# A minibinder for Hypericibacter sulfite reductase

The binder covers a mixed surface on sulfite reductase from Hypericibacter: a helix with aromatic, aliphatic and charged side chains, neighbouring strands, and loops that expose backbone atoms. It is a 74-residue minibinder that makes its contacts mainly through two helices.

Target sequence, possibly a single domain of the enzyme: MTAQIVTANNLLDGAVVYRTPEGRWTTHIGAAQGAAGEAEAKALLAQAEADALHQIVVGPYLVEVEGAPGHWEYKSWRERIRAEGPTVPHDFTPEAEPRRTANGRE

Starting binder: PSRETKLRMIENLERLIEQEFIYVEQFYDRLNKYGPEYFSAEERAEHLKENIEFAKKRIKKYKKAIEKLLKQLQ

The predicted pose of the binder on its target:
């Protein structure tokens, strides 16, 4: 299924993090709280923005994912690059990415 | 958070600004090397433009966060 999750960066260590249903932040994308609808997604983002005001994270935003809770997958190249850190070109070889079906949004 | 913690947060934000440039560069390299198999030239140009504008917005947020922490340290 397609859903939206909230990602940001942890201020204490700079890590790419995702917001859980318990209102915590984790590096494990699968633990992220998913929102199937626009209203739910906006509510999740508002909660994350409150965490940013308390200087827990910086720059929260919604990203599209595919799958189910526990098994979220990135839909965009940018989010994969960001989550995996600065990467070497071999991460983008045809063997590592599906041809003609890769999500190029972003 | 302690004074030391706020200084560490600023250092992390400065590193995040630098990483945004690296992410744009890596995205561009990916579009150059693999993008023609997935996207037209016009689509690649639009994806790059959108990625750059997104990075600019994130950098602006990081700079505002630094400014806030600096005021708290005064």
């Amino acid at each position: 299924m397609t859903a939206q999750i909230v990602t940001a960066n942890n201020l204490l260590d700079g890590a790419v993090v995702y917001r859980t249903p318990e209102g915590r932040w984790t590096t494990h994308i699968g633990a992220a709280q998913g929102a199937a609808g626009e209203a739910e997604a906006k509510a999740l983002l508002a909660q994350a923005e409150a965490d940013a005001l308390h200087q827990i994270v910086v720059g929260p935003y919604l990203v599209e994912v595919e799958g189910a809770p526990g098994h979220w997958e990135y839909k965009s190249w940018r989010e994969r690059i960001r989550a995996e850190g600065p990467t070497v070109p071999h991460d983008f070889t045809p063997e590592a990415e599906p041809r003609r079906t890769a999500n190029g949004r972003e | 958070p302690s004074r030391e913690t706020k200084l560490r947060m600023i250092e992390n934000l400065e590193r995040l600004i630098e990483q945004e440039f690296i992410y744009v560069e890596q995205f561009y390299d990916r579009l150059n090397k693999y993008g023609p198999e997935y996207f037209s030239a016009e689509e690649r140009a639009e994806h790059l433009k959108e990625n750059i504008e997104f990075a600019k917005k994130r950098i602006k947020k990081y700079k505002k966060a630094i400014e806030k922490l600096l005021k708290q340290l005064q």

All structures and effects on binding described here are computed, not measured. Each mutant carries one substitution in the binder and is compared with the template, the best design up to that point.

## The Leu11 loop and the Leu53 backbone

Changing asparagine 12 to phenylalanine, in the binder's first helix, is predicted to be very damaging. Asn12 hydrogen bonds to the backbone of the target's Leu11 and Leu12 and rests against Asp13. A phenyl ring cannot make such bonds, which may be why the mutant has no reliable placement on the target.

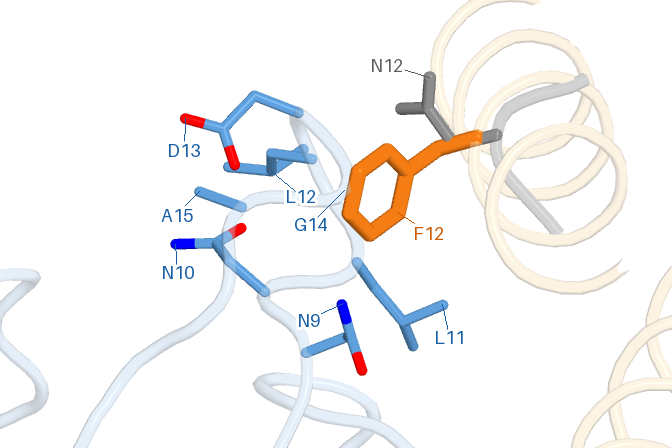
Asparagine 12 to phenylalanine, overlaid on the template's pose near target Leu11, Leu12 and Asp13, with the old side chain gray, the new one orange and target residues blue. The close-ups each come from a single predicted structure, whose polar contacts are dashed; the discussion ignores those that don't recur across predictions.

Lysine 68 to tyrosine, in the second helix, comes out far behind in the prediction. The lysine hydrogen bonds to the backbone of target Leu53, whereas tyrosine only grazes Gln55. The binder shifts, making some new contacts, but its Phe39 leaves target Trp77 and its Arg15 loses a bond to the backbone of target Asp13.

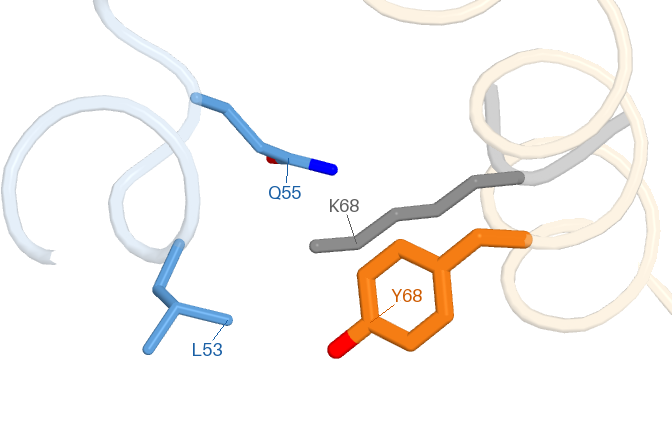
Lysine 68 to tyrosine, with target Leu53 and Gln55.

## Around the target's Arg78 and Trp77

Phenylalanine 54 to lysine is predicted to weaken binding greatly. From the second helix, Phe54 lies against the target's Tyr61 and Arg78, both good partners for an aromatic face. Lysine removes the ring and would bring positive charge near the arginine, and no convincing pose emerges.

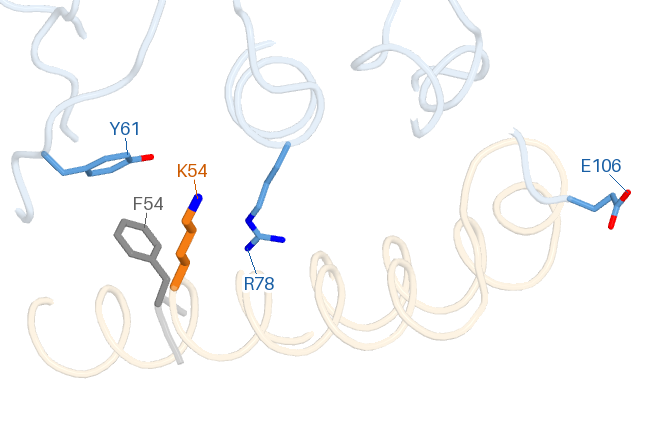
Phenylalanine 54 to lysine, with target Tyr61, Arg78 and Glu106.

Tyrosine 34 to asparagine, in the first helix, is predicted to be helpful. The tyrosine touches target Phe92, while the smaller asparagine meets Trp77 in a shifted pose. Binder Leu16 gains contact with target Gly14, binder Asn51 reaches target Arg78, and binder Arg58 hydrogen bonds to target Tyr61, although binder Arg30 leaves Phe92. Removing the ring may let the helices settle more favorably. This mutant becomes the template.

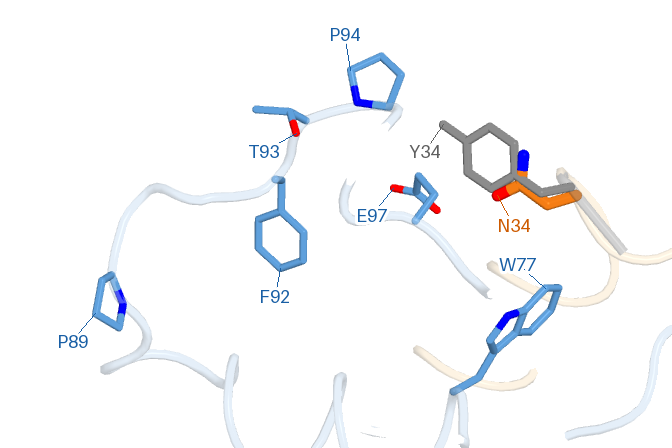
Tyrosine 34 to asparagine, with target Trp77, Phe92 and Pro94.

With asparagine 51 changed to aspartate, predicted affinity is lower. This second-helix position keeps its contact with target Arg78 and adds a salt bridge to it. However, the binder moves, separating its Gln26 from target Ile81 and its Tyr38 from target Trp77. The charge pair apparently does not repay the lost packing.

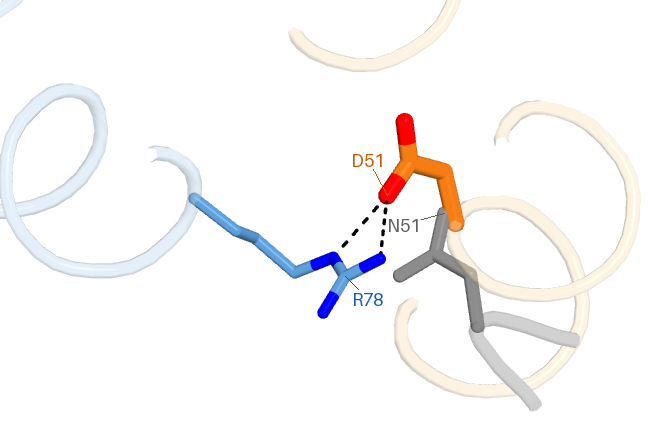
Asparagine 51 to aspartate, with target Arg78.

Phenylalanine 54 to glutamate is predicted to be harmful. Glutamate still touches target Arg78 but gives up Tyr61. A charge complementary to the arginine seems a poor replacement for a ring that spans both residues.

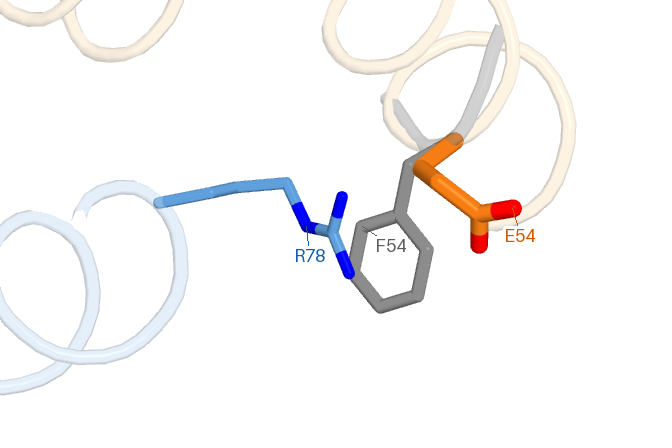
Phenylalanine 54 to glutamate beside target Arg78, with the old binder overlaid on the new pose.

## Along the binder's first helix

Arginine 15 to asparagine is predicted to be harmless, with no clear gain either. Although Arg15 bonds to the backbone of target Asp13 in the starting design, it has no stable contact in this template, and neither does asparagine. The template keeps its arginine.

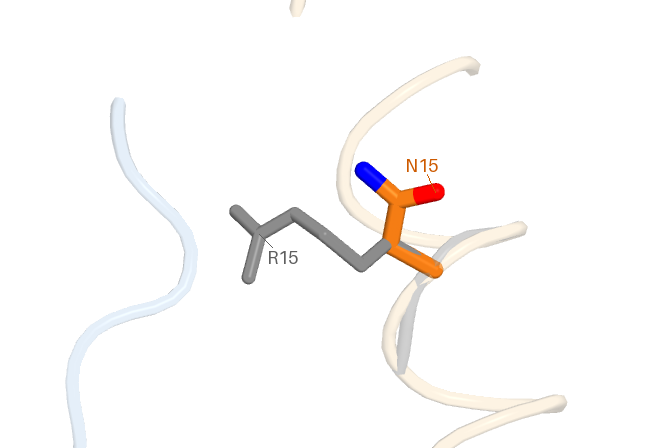
Arginine 15 to asparagine, with the old binder overlaid on the new pose and no target residue near enough to draw.

Leucine 31 to phenylalanine is predicted to weaken binding sharply. Leucine sits against target Trp77, but the larger ring finds no lasting partner. As the pose changes, binder Gln26 and Phe27 lose target Ile81 and binder Tyr38 loses Trp77, despite a new hydrogen bond from binder Asn51 to target Arg78. Shape appears to matter here as well as hydrophobicity.

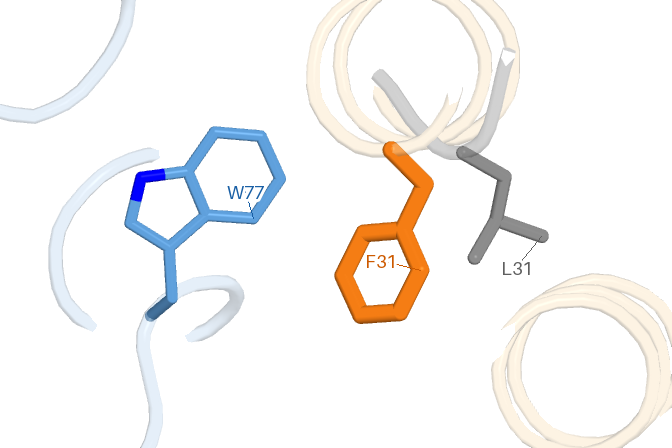
Leucine 31 to phenylalanine, with target Trp77.

Predicted affinity is much lower for leucine 16 to asparagine. Leu16 covers the target's Asn9 and Gly14, and the mutant cannot be placed with confidence. Asparagine is similar in size but polar, so burying it may cost hydrogen bonds to water that the target does not replace.

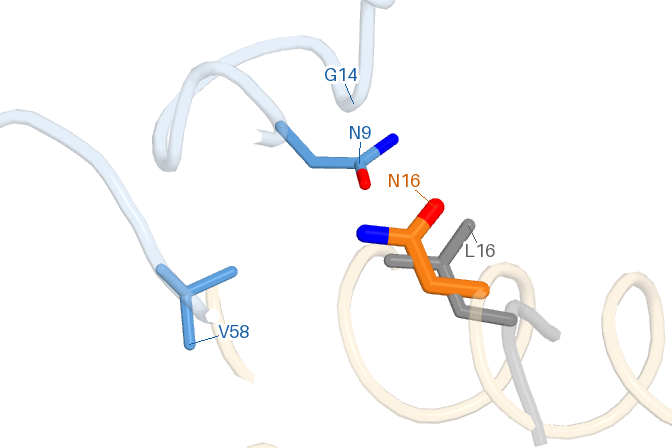
Leucine 16 to asparagine, with target Asn9, Gly14 and Val58.

## The target's Gln55 loop and Trp77 helix

Leucine 69 to isoleucine, late in the second helix, is predicted to be tolerated, leaving binding about level. Both isomers merely brush target Gln55, so the interface hardly changes. Leucine stays in the template.

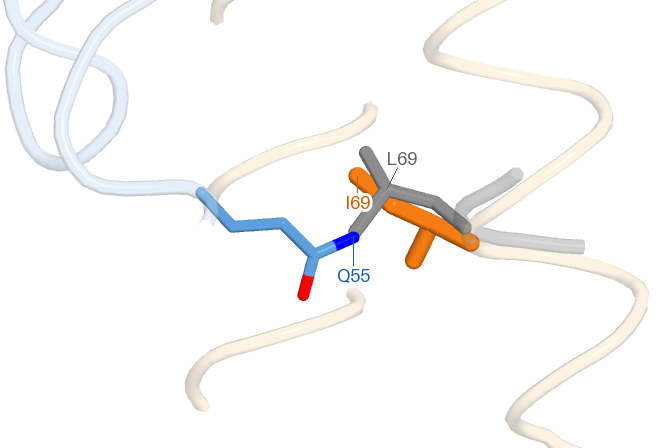
Leucine 69 to isoleucine, with target Gln55.

Glycine 35 to isoleucine comes out behind in the prediction. Glycine, at the end of the first helix, is only just in reach of target Trp77, and isoleucine packs against it. Yet binder Tyr23, Gln26 and Arg30 lose target Arg82, Ile81 and Trp77, respectively. The added bulk may lever the helix away.

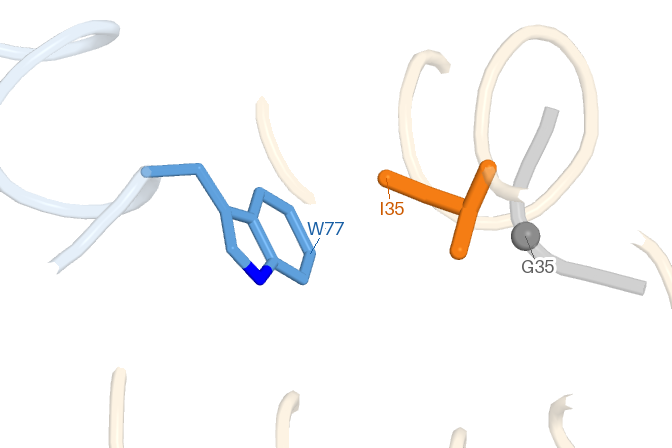
Glycine 35 to isoleucine beside target Trp77, with the old binder overlaid on the new pose.

Glutamine 72 to threonine is predicted to weaken binding. Near the binder's C-terminus, Gln72 hydrogen bonds to target Gln55. Threonine, probably too short, makes no consistent contact, and in the altered pose binder Lys68 also loses its bond to the backbone of target Leu53.

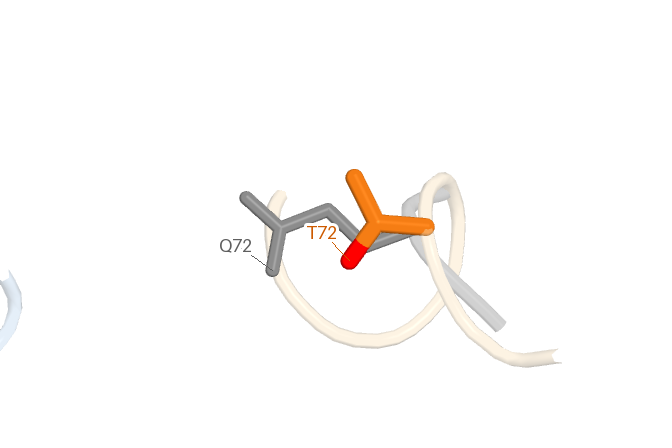
Glutamine 72 to threonine, with the old binder overlaid on the new pose and no target residue within drawing range.

Phenylalanine 27 to leucine, in the first helix, is predicted to be severely damaging. The ring spans the target's Trp77, Arg78 and Ile81, while leucine holds only Trp77. The binder shifts, and its Tyr23, Gln26 and Arg30 also lose packing on that target helix. A smaller hydrophobic group seems unable to fill the site.

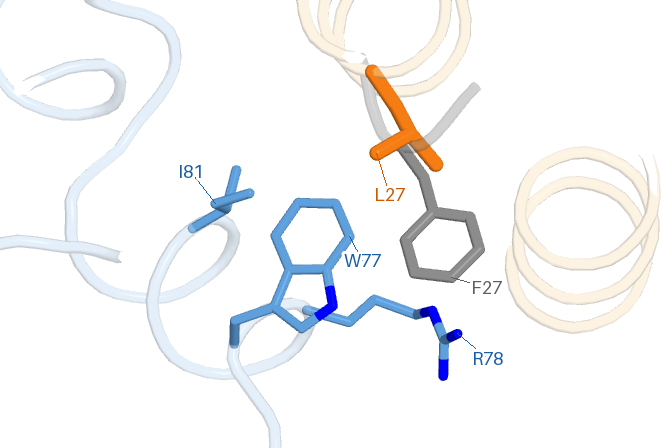
Phenylalanine 27 to leucine, with target Trp77, Arg78 and Ile81.

Phenylalanine 27 to glutamine falls far behind in the prediction. The polar side chain only skims target Ile81 and Phe92. The repositioned binder gains contacts, including a salt bridge from its Glu50 to target Arg78, but its Gln26 leaves Ile81 and its Tyr38 leaves Trp77. Both replacements at position 27 point to the value of a broad aromatic face.

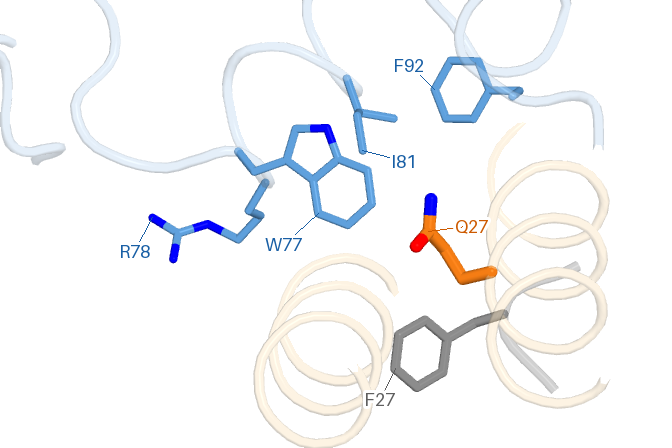
Phenylalanine 27 to glutamine, with target Trp77, Arg78, Ile81 and Phe92.

For leucine 69 to tyrosine, predicted affinity is far lower, and no dependable pose is found. Leucine's faint contact with target Gln55 does not explain so large an effect. Since isoleucine is accepted, the ring may crowd the target or disturb the binder's own packing.

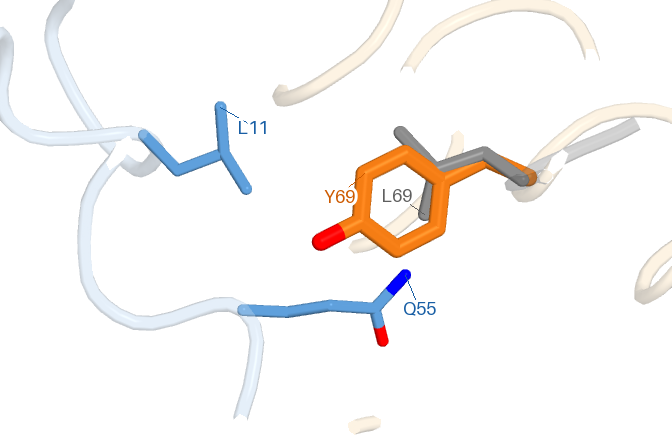
Leucine 69 to tyrosine, overlaid on the template's pose near target Leu11 and Gln55.

Lysine 68 to serine is predicted to be harmful. Serine does not reach the backbone of target Leu53, and the bond from binder Gln72 to target Gln55 disappears too. Each of these bonds is lost when the residue making the other is shortened, suggesting that they support one another.

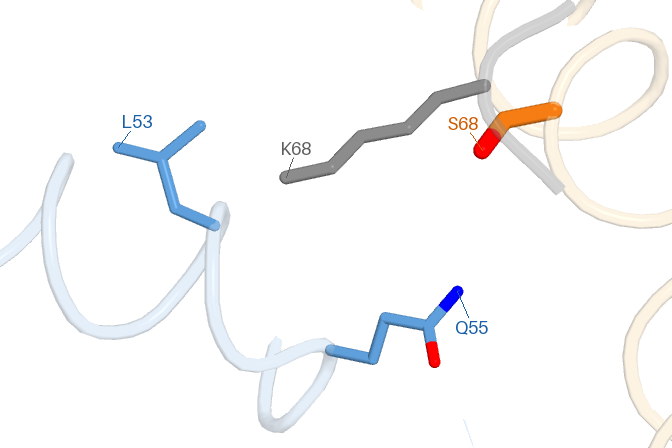
Lysine 68 to serine, with target Leu53 and Gln55.

## The target's Tyr61, Leu11 loop and Phe92

Phenylalanine 54 to lysine, now in the template carrying Asn34, is predicted to be highly damaging. Lysine keeps neither of the ring's contacts with target Tyr61 and Arg78, and the shifted binder instead pairs its Glu20 with Arg78. Both charges fare poorly at position 54, which suggests that the ring itself matters, with repulsion perhaps adding to lysine's cost.

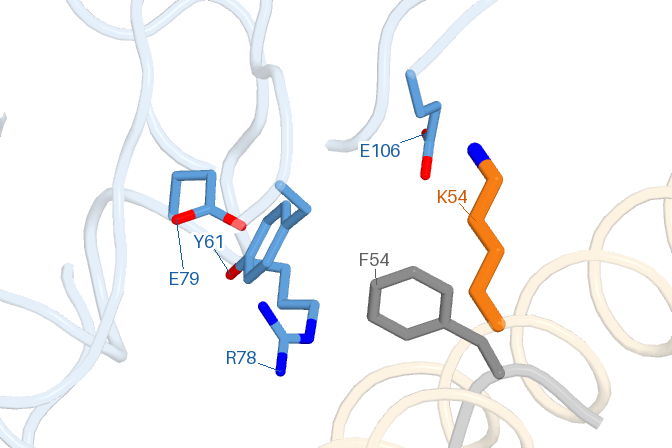
Phenylalanine 54 to lysine, with target Tyr61, Arg78, Glu79 and Glu106.

Asparagine 12 to glutamine is predicted to weaken binding drastically. Glutamine keeps the amide that asparagine offers to the backbone of target Leu11 and Leu12, yet the mutant has no trustworthy pose. One extra methylene may carry that group out of position, since hydrogen bonds depend closely on distance and angle.

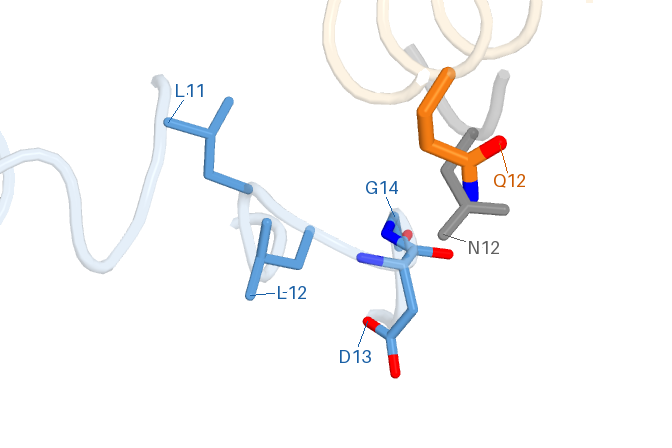
Asparagine 12 to glutamine, with target Leu11, Leu12, Asp13 and Gly14.

Arginine 30 to valine, in the first helix, is predicted to be advantageous. Arginine touches target Trp77 and forms a salt bridge with Glu97. Valine gives up the bridge but contacts both Trp77 and Phe92, aromatic neighbours that plausibly suit a compact nonpolar group. Meanwhile, binder Arg58 trades its hydrogen bond with target Tyr61 for bonds to Asn9 and the Gly59 backbone, and moves away from the like charge of target Arg78. The substitution is kept.

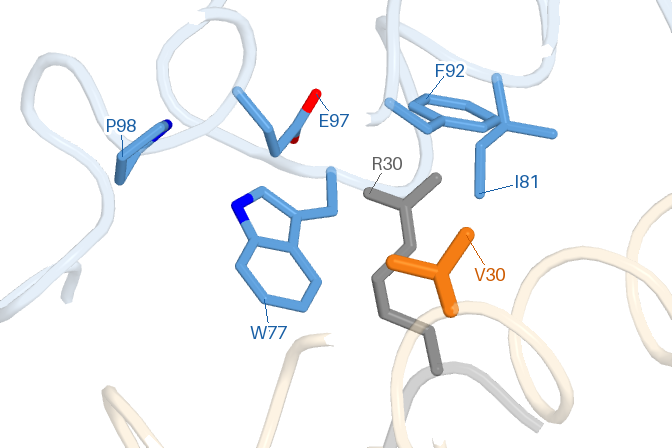
Arginine 30 to valine, with target Trp77, Ile81, Phe92 and Glu97.

## What this target wants from a binder

The best design overall combines tyrosine 34 to asparagine with arginine 30 to valine. It comes out ahead of the start in the prediction, with a confidently modelled interface in which binder Asn34 now rests against target Pro94.

Final binder: PSRETKLRMIENLERLIEQEFIYVEQFYDVLNKNGPEYFSAEERAEHLKENIEFAKKRIKKYKKAIEKLLKQLQ

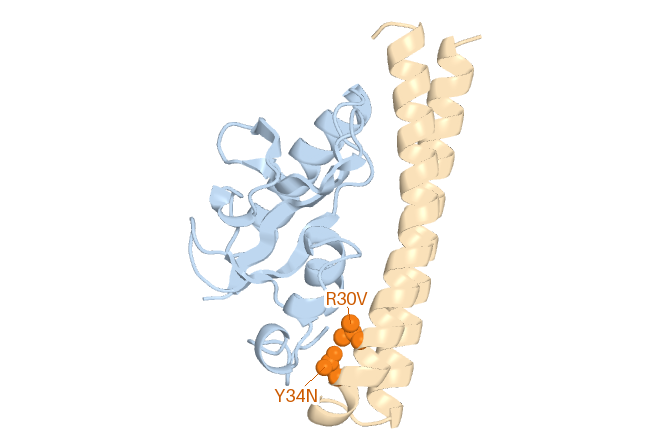
The final complex, with the target pale blue, the binder pale orange and the side chains that differ from the start as orange spheres.

The predictions favor aromatic rings at two binder positions: Phe27 across the target's Trp77, Arg78 and Ile81, and Phe54 against Tyr61 and Arg78. Around Trp77 and Phe92 they favor modest side chains, namely Val30, Leu31, Asn34 and Gly35. Binder Leu16 provides nonpolar cover for target Asn9 and Gly14.

The favored polar contacts need the appropriate reach: a short amide at binder position 12 for the Leu11 and Leu12 backbone, Lys68 for the Leu53 backbone, and Gln72 for Gln55. Binder Arg58 and Tyr62 also hydrogen bond to target Asn9, though neither is varied here. Position 15 accepts asparagine, and position 69 accepts isoleucine.

The predictions argue against added bulk at binder positions 31, 35 and 69, a longer side chain at 12, polar replacements at 16 and 27, and charge at 54. They also disfavor gaining a salt bridge to target Arg78 at the expense of packing along the Trp77 helix.